# Interface mutations in a minibinder against a DUF1492 protein

## The binding surface

The starting design was a 79-residue minibinder that laid two helices and a loop against a largely helical DUF1492 domain-containing protein from a Clostridiales bacterium. All structures and changes in binding were computed, and none was checked by experiment.

Target sequence: MNARDLLESYGDLLDKSALLARETAMCKRHMQQDAANAAHWQRKATRNLAERKRLQTQIGRRQKQLNYLLAHLPDEAQRQVLTLRYISLMSYAQISDALHFSERHIYRLHLRGVRALDALLA

Starting design: MSIEELFQEIKKLFATVFVKKSRSSSSGSSEVKDLVKFFQNVNFFYHINKFDDDEEVKSVIIEVLLEFAKILLRMLRKA

Backbone model:
Amino acid sequence: MNARDLLESYGDLLDKSALLARETAMCKRHMQQDAANAAHWQRKATRNLAERKRLQTQIGRRQKQLNYLLAHLPDEAQRQVLTLRYISLMSYAQISDALHFSERHIYRLHLRGVRALDALLA
Amino acid sequence: MSIEELFQEIKKLFATVFVKKSRSSSSGSSEVKDLVKFFQNVNFFYHINKFDDDEEVKSVIIEVLLEFAKILLRMLRKA
Repeated sequence: MNARDLLESYGDLLDKSALLARETAMCKRHMQQDAANAAHWQRKATRNLAERKRLQTQIGRRQKQLNYLLAHLPDEAQRQVLTLRYISLMSYAQISDALHFSERHIYRLHLRGVRALDALLA
Repeated sequence: MSIEELFQEIKKLFATVFVKKSRSSSSGSSEVKDLVKFFQNVNFFYHINKFDDDEEVKSVIIEVLLEFAKILLRMLRKA
């Protein structure tokens, strides 16, 4: 897995977790409103709970991997940009405000940071 | 202010503290590592609960976010 895949996967796993949680909430609502099919909705909620637990383990592993890699990235500005982009899930505009760099400079730091992380993974 | 707006403000506050602490600390300091881990826990908690329409769940989200904000403000004052 290259650095870009690892960095993007954290947000993707969080998105999956949020969608599964929304589906679980929907199942709970149906259990209350559709008594004839309550057992069906309960079984679906139970399956979702198991999948959510598996996903939580994946997220924990990915967090540890990201924390390790970013802590070993030597350039402070690159480390700050990648942390805010991929852990805090901030836009370039928000990162620009936080670091007081232009968005063009943020983009350049981002590219250099990803390249440096690829080197660490090699 | 909506819960999402509160969370966005928390992210901005985290970014301010993170940048300040990263610049004033040696690379790889335990304080910065702990701050990032704490944010990741709050971020995960927010994401798994943000679509729940239960008012008790919404109240807990607000409490967690405000408690994290207090921690961030204390860290900012010490920096």

Residues belong to the binder unless marked as the target's. On helix 1, Q8 and K11 made hydrogen bonds, while A15, F18 and V19 covered a patch that included target L84, M90 and L99. On helix 2, V36, F39 and Q40 gathered around target I87, and N43, F44 and H47 extended the interface toward the following loop.

## Helix 2 and the interface rim

The first mutation, K33→D, reversed the charge of a helix 2 lysine that grazed target A71. Predicted affinity was essentially unchanged, so the starting design remained the baseline. The aspartate found no steady partner, suggesting that this position contributed little.

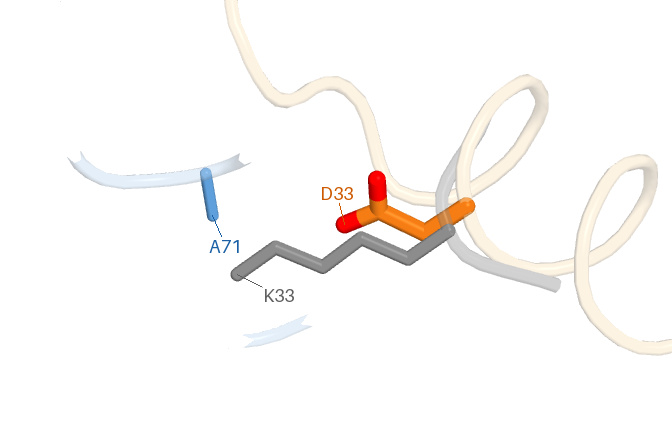
K33→D beside target A71, with the old side chain in gray, the new one in orange and target residues in blue. Each close-up shows one of several predicted models, with close polar atoms joined by dashes; a bond that most other predictions lack is treated as absent in the text.

S22→G/D53→P replaced a helix 1 serine resting against target Q80 and a loop aspartate just within reach of target R29. The predicted effect was neutral. G22 only brushed target E76 and Q80, and P53 made no lasting contact, so both original side chains appeared dispensable.

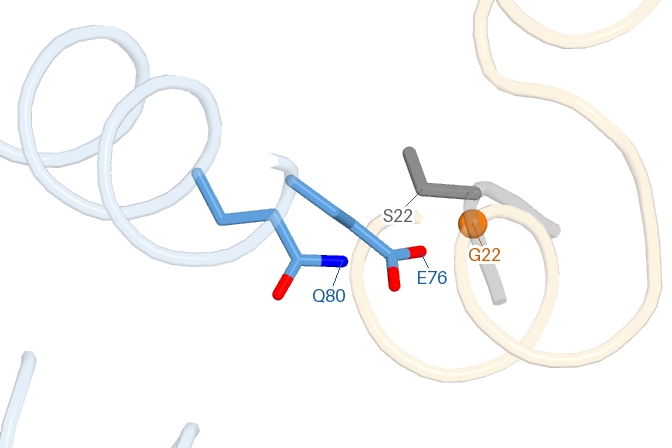
S22→G with target E76 and Q80.

I48→T put a smaller, more polar residue where isoleucine skimmed target S17, A21 and R52. By the model, the mutant was about as likely to bind as the baseline. Threonine kept the same light contacts, perhaps because it shares isoleucine's β-branched shape.

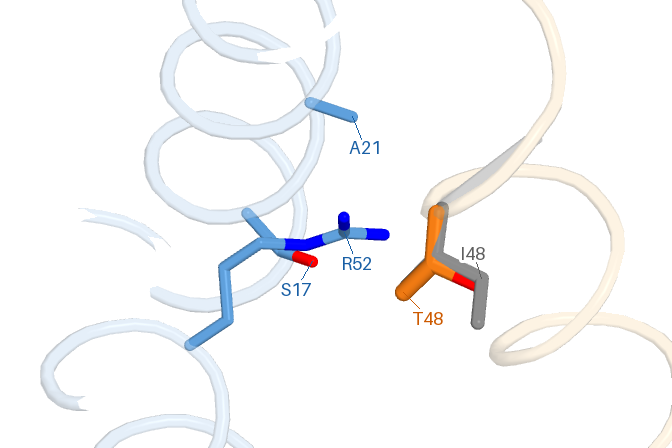
I48→T with target S17, A21 and R52.

Q40→V removed a glutamine that lay against target Q63 and I87 and hydrogen-bonded to target N67. It was expected to reduce affinity greatly. Valine retained only the contact with target Q63, probably because it has neither the length to span this site nor an amide for the hydrogen bond.

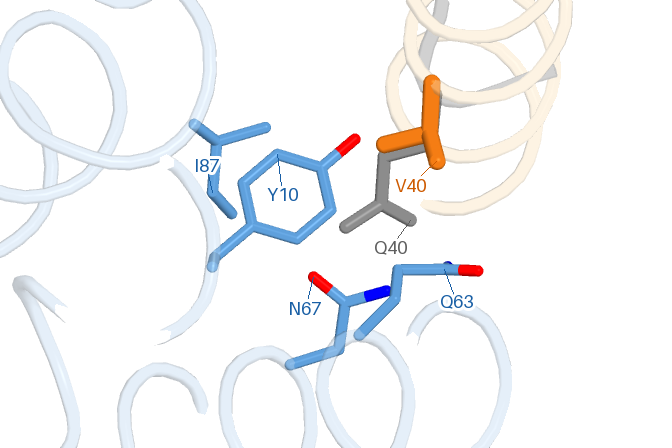
Q40→V with target Y10, Q63, N67 and I87.

K37→R kept the positive charge at a helix 2 position in marginal contact with target N67. Modelled binding stayed level. Arginine touched the same residue just as lightly, apparently gaining nothing from its additional hydrogen-bond donors.

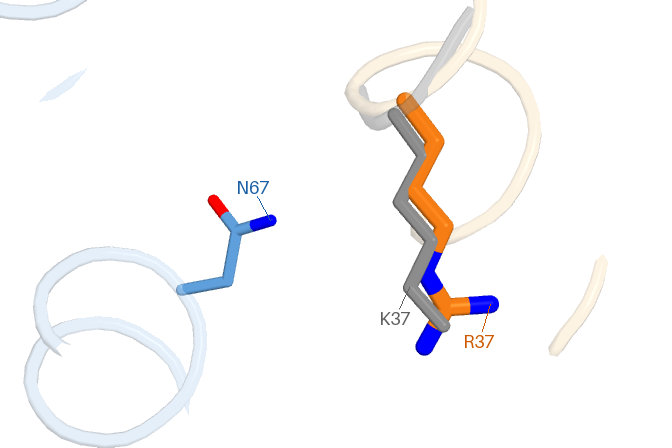
K37→R with target N67.

D53→Y placed an aromatic ring in the loop, where aspartate had grazed target R29. The mutant was neither a better nor a poorer predicted binder. Tyrosine did settle against that arginine, but the added contact at the rim seemed to count for little.

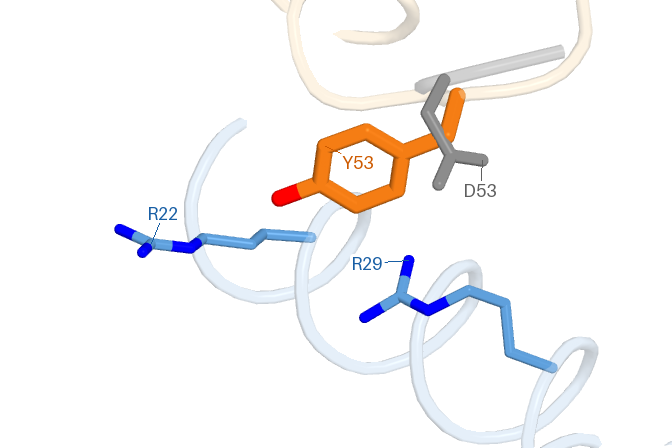
D53→Y with target R22 and R29.

N43→Q lengthened by one methylene a helix 2 side chain that hydrogen-bonded to target Y10. The mutation was expected to enhance affinity, and this mutant became the baseline. In place of the old bond, Q43 leaned on target L14 and hydrogen-bonded to the backbone of target I87. The extra reach plausibly let one side chain bridge two separate stretches of the target.

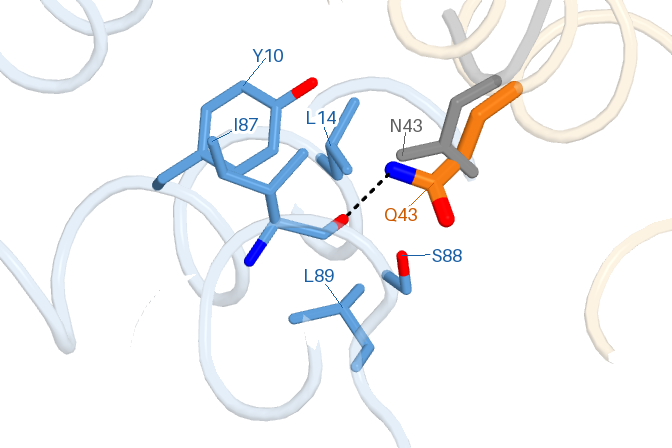
N43→Q with target Y10, L14, I87, S88 and L89.

## The aromatic contacts

F18→Y/F44→L altered one ring on each helix: F18 covered target Q80, T83 and L84, while F44 met target L14, Q56 and I59. The pair made no appreciable difference to predicted affinity and was not retained. Y18 lost target L84 but hydrogen-bonded to target T83, and S22 gained a bond to target Q80. L44 reached only target I59, so polar gains may have offset lost packing.

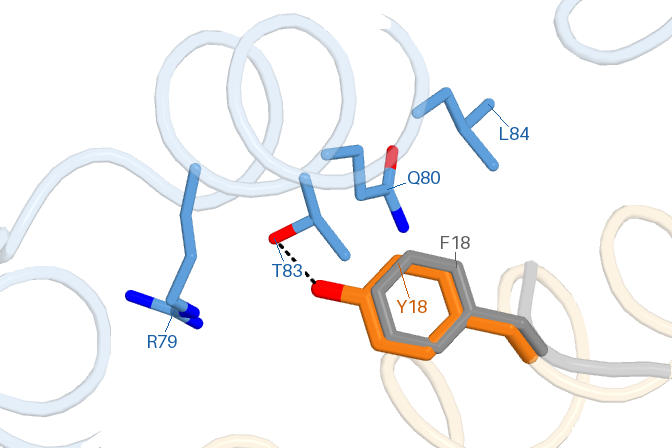
F18→Y with target R79, Q80, T83 and L84.

F14→K/F18→H made two helix 1 positions polar. F14 had lightly touched target L84 and S88, and F18 had rested on target Q80, T83 and L84. The mutant was far less likely to bind, by the model, and could not be placed reliably on the target. Loss of hydrophobic surface near target L84 was a possible cause, although neither mutation was tested alone.

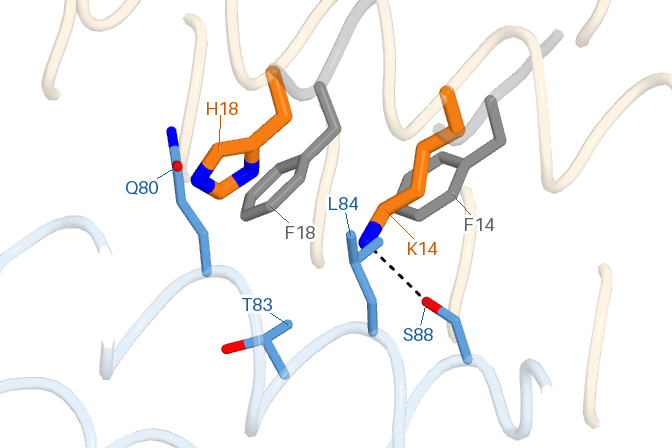
F14→K/F18→H with target Q80, T83, L84 and S88.

In F39→H/F44→V, helix 2 gave up one phenylalanine lying against target I87 and S88 and another against target L14, Q56 and I59. Expected affinity remained close to the baseline's. H39 contacted and hydrogen-bonded to target S88, and V44 kept only target L14. New contacts elsewhere may have compensated: S22 with target Q80, Q43 with target Y10, and H47 with target L14.

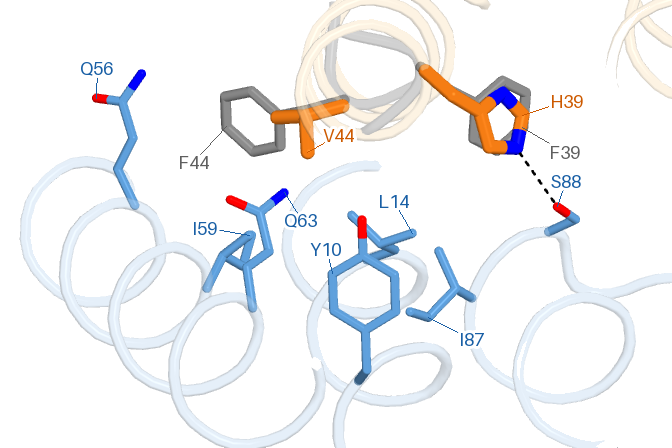
F39→H/F44→V with target Y10, L14, Q56, I59, Q63, I87 and S88.

F14→M/Q40→K exchanged the ring bordering target L84 and S88, along with the glutamine engaging target Q63, N67 and I87. The predicted effect was strongly negative, and no dependable binding geometry emerged. Loss of the Q40 amide would fit the earlier valine result, but a contribution from M14 could not be excluded.

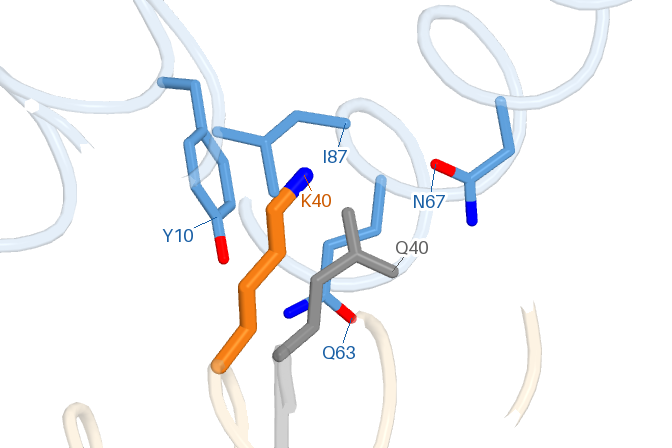
Q40→K, laid onto the baseline's pose, with target Y10, Q63, N67 and I87.

F51→H introduced a smaller, polar ring where the loop sat against target A18 and R22. Predicted binding held steady. Histidine kept target R22 and lost target A18, suggesting that the latter contact was not essential.

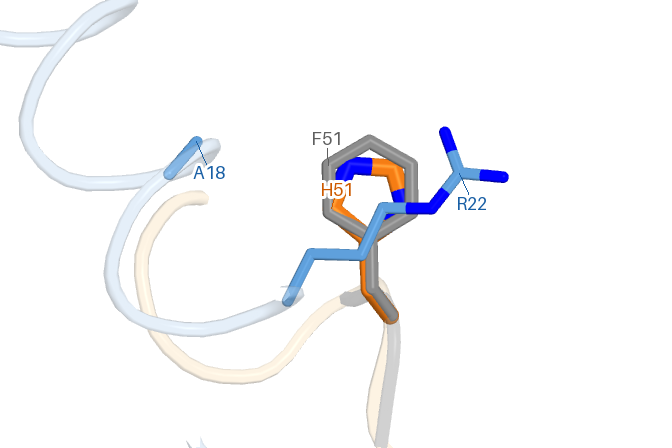
F51→H with target A18 and R22.

## Polar contacts and their neighbours on both helices

K11→S shortened a helix 1 lysine that hydrogen-bonded to the backbone of target S88 and L89. The mutant was a comparable predicted binder. S11 merely brushed target M90, and A15 lost target L84. However, V19, S22 and Q43 gained contacts with target A98, Q80 and Y10, respectively, which may have balanced the losses.

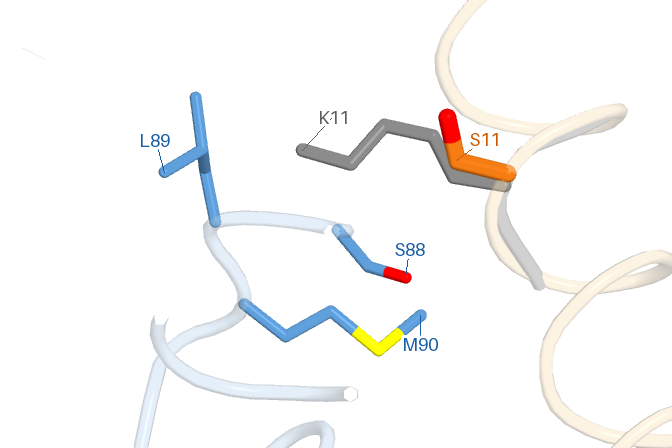
K11→S with target S88, L89 and M90.

Q40→N kept the amide but removed one methylene from the side chain spanning target Q63, N67 and I87. The result was a much poorer predicted binder. Like valine, asparagine held only target Q63, implying that an amide was insufficient without glutamine's reach.

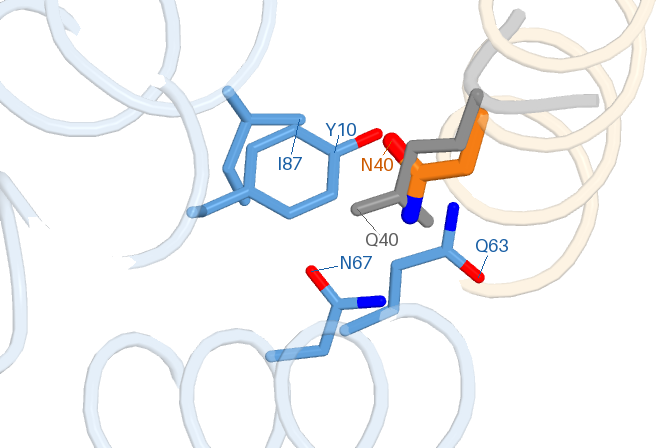
Q40→N with target Y10, Q63, N67 and I87.

F14→K/S22→D added two charges to helix 1, where F14 skimmed target L84 and S88, and S22 skimmed target E76 and Q80. Modelled affinity fell sharply, and the complex was too uncertain for contacts to be assigned. Both mutants containing K14 had now fared badly, casting suspicion on the lysine, though repulsion between D22 and target E76 was also plausible.

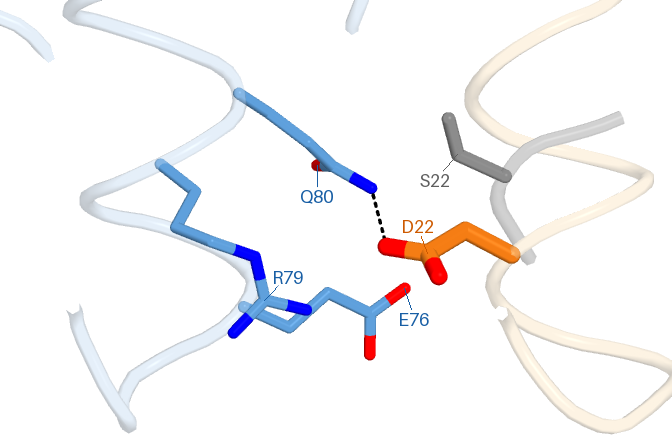
S22→D with target E76, R79 and Q80.

I48→H/D53→Q replaced the isoleucine lightly touching target S17, A21 and R52, and an aspartate that in this baseline formed a salt bridge with target R29. By the model, binding became far less likely, with no trustworthy placement of the binder. Histidine may have fitted poorly where the smaller threonine had been tolerated. The lost salt bridge might also have mattered, since the earlier D53 mutations were made in a design that lacked it.

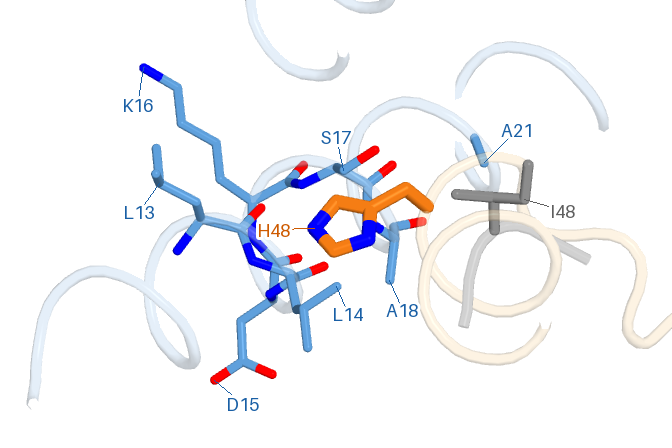
I48→H, laid onto the baseline's pose, with target L13 through A18 and A21.

F18→Y/H47→F added a hydroxyl to the ring covering target Q80, T83 and L84, and replaced a helix 2 histidine that grazed target A18. The predicted effect was positive, and both mutations entered the baseline. Y18 again traded target L84 for a hydrogen bond to target T83, while F47 lay against target L14 and A18. S22 bonded to target Q80 and Q43 gained contact with target Y10, although D53 lost its salt bridge. Phenylalanine plausibly suited its nonpolar neighbours better than histidine had, but neither mutation was tested alone, so the credit could not be divided.

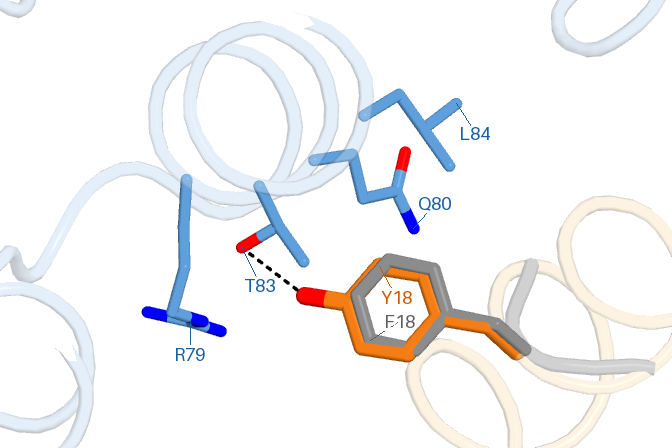
F18→Y with target R79, Q80, T83 and L84.

## The interface as a whole

The best design, F18→Y/N43→Q/H47→F, was a better predicted binder than the starting design, and its interface was modelled with confidence.

Final design: MSIEELFQEIKKLFATVYVKKSRSSSSGSSEVKDLVKFFQNVQFFYFINKFDDDEEVKSVIIEVLLEFAKILLRMLRKA

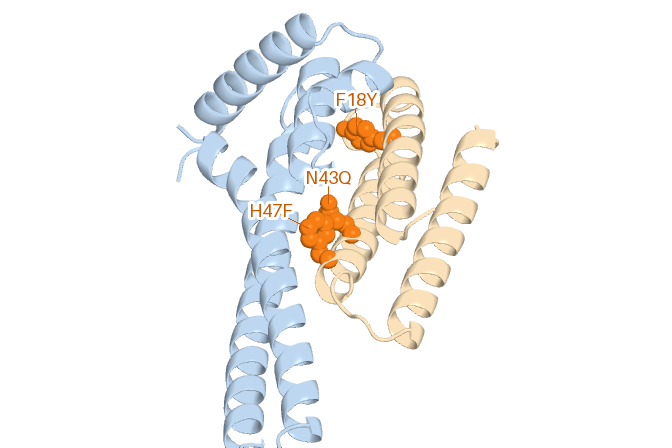
The final complex, with the target in pale blue, the binder in pale orange and side chains differing from the start as orange spheres.

The predictions favored two long, neutral amides on helix 2: Q40, reaching target Q63, N67 and I87, and Q43, which in the final design touched target L14 and hydrogen-bonded to both target Y10 and the backbone of target I87. They also favored, as a pair, a hydrogen-bonding aromatic at binder position 18 beside target T83 and a nonpolar ring at position 47 over target L14 and A18. Hydrophobic A15, V19, V36, F39, F44 and F51 supplied the surrounding contacts, with some tolerance for substitution at the last three. The mutations at K11, K33 and K37 made little predicted difference.

The clearest change to avoid was shortening Q40, even with its amide preserved. Replacing F14, or introducing H18, D22, K40, H48 or Q53, also accompanied large predicted losses, but only in double mutants that left the individual causes unresolved.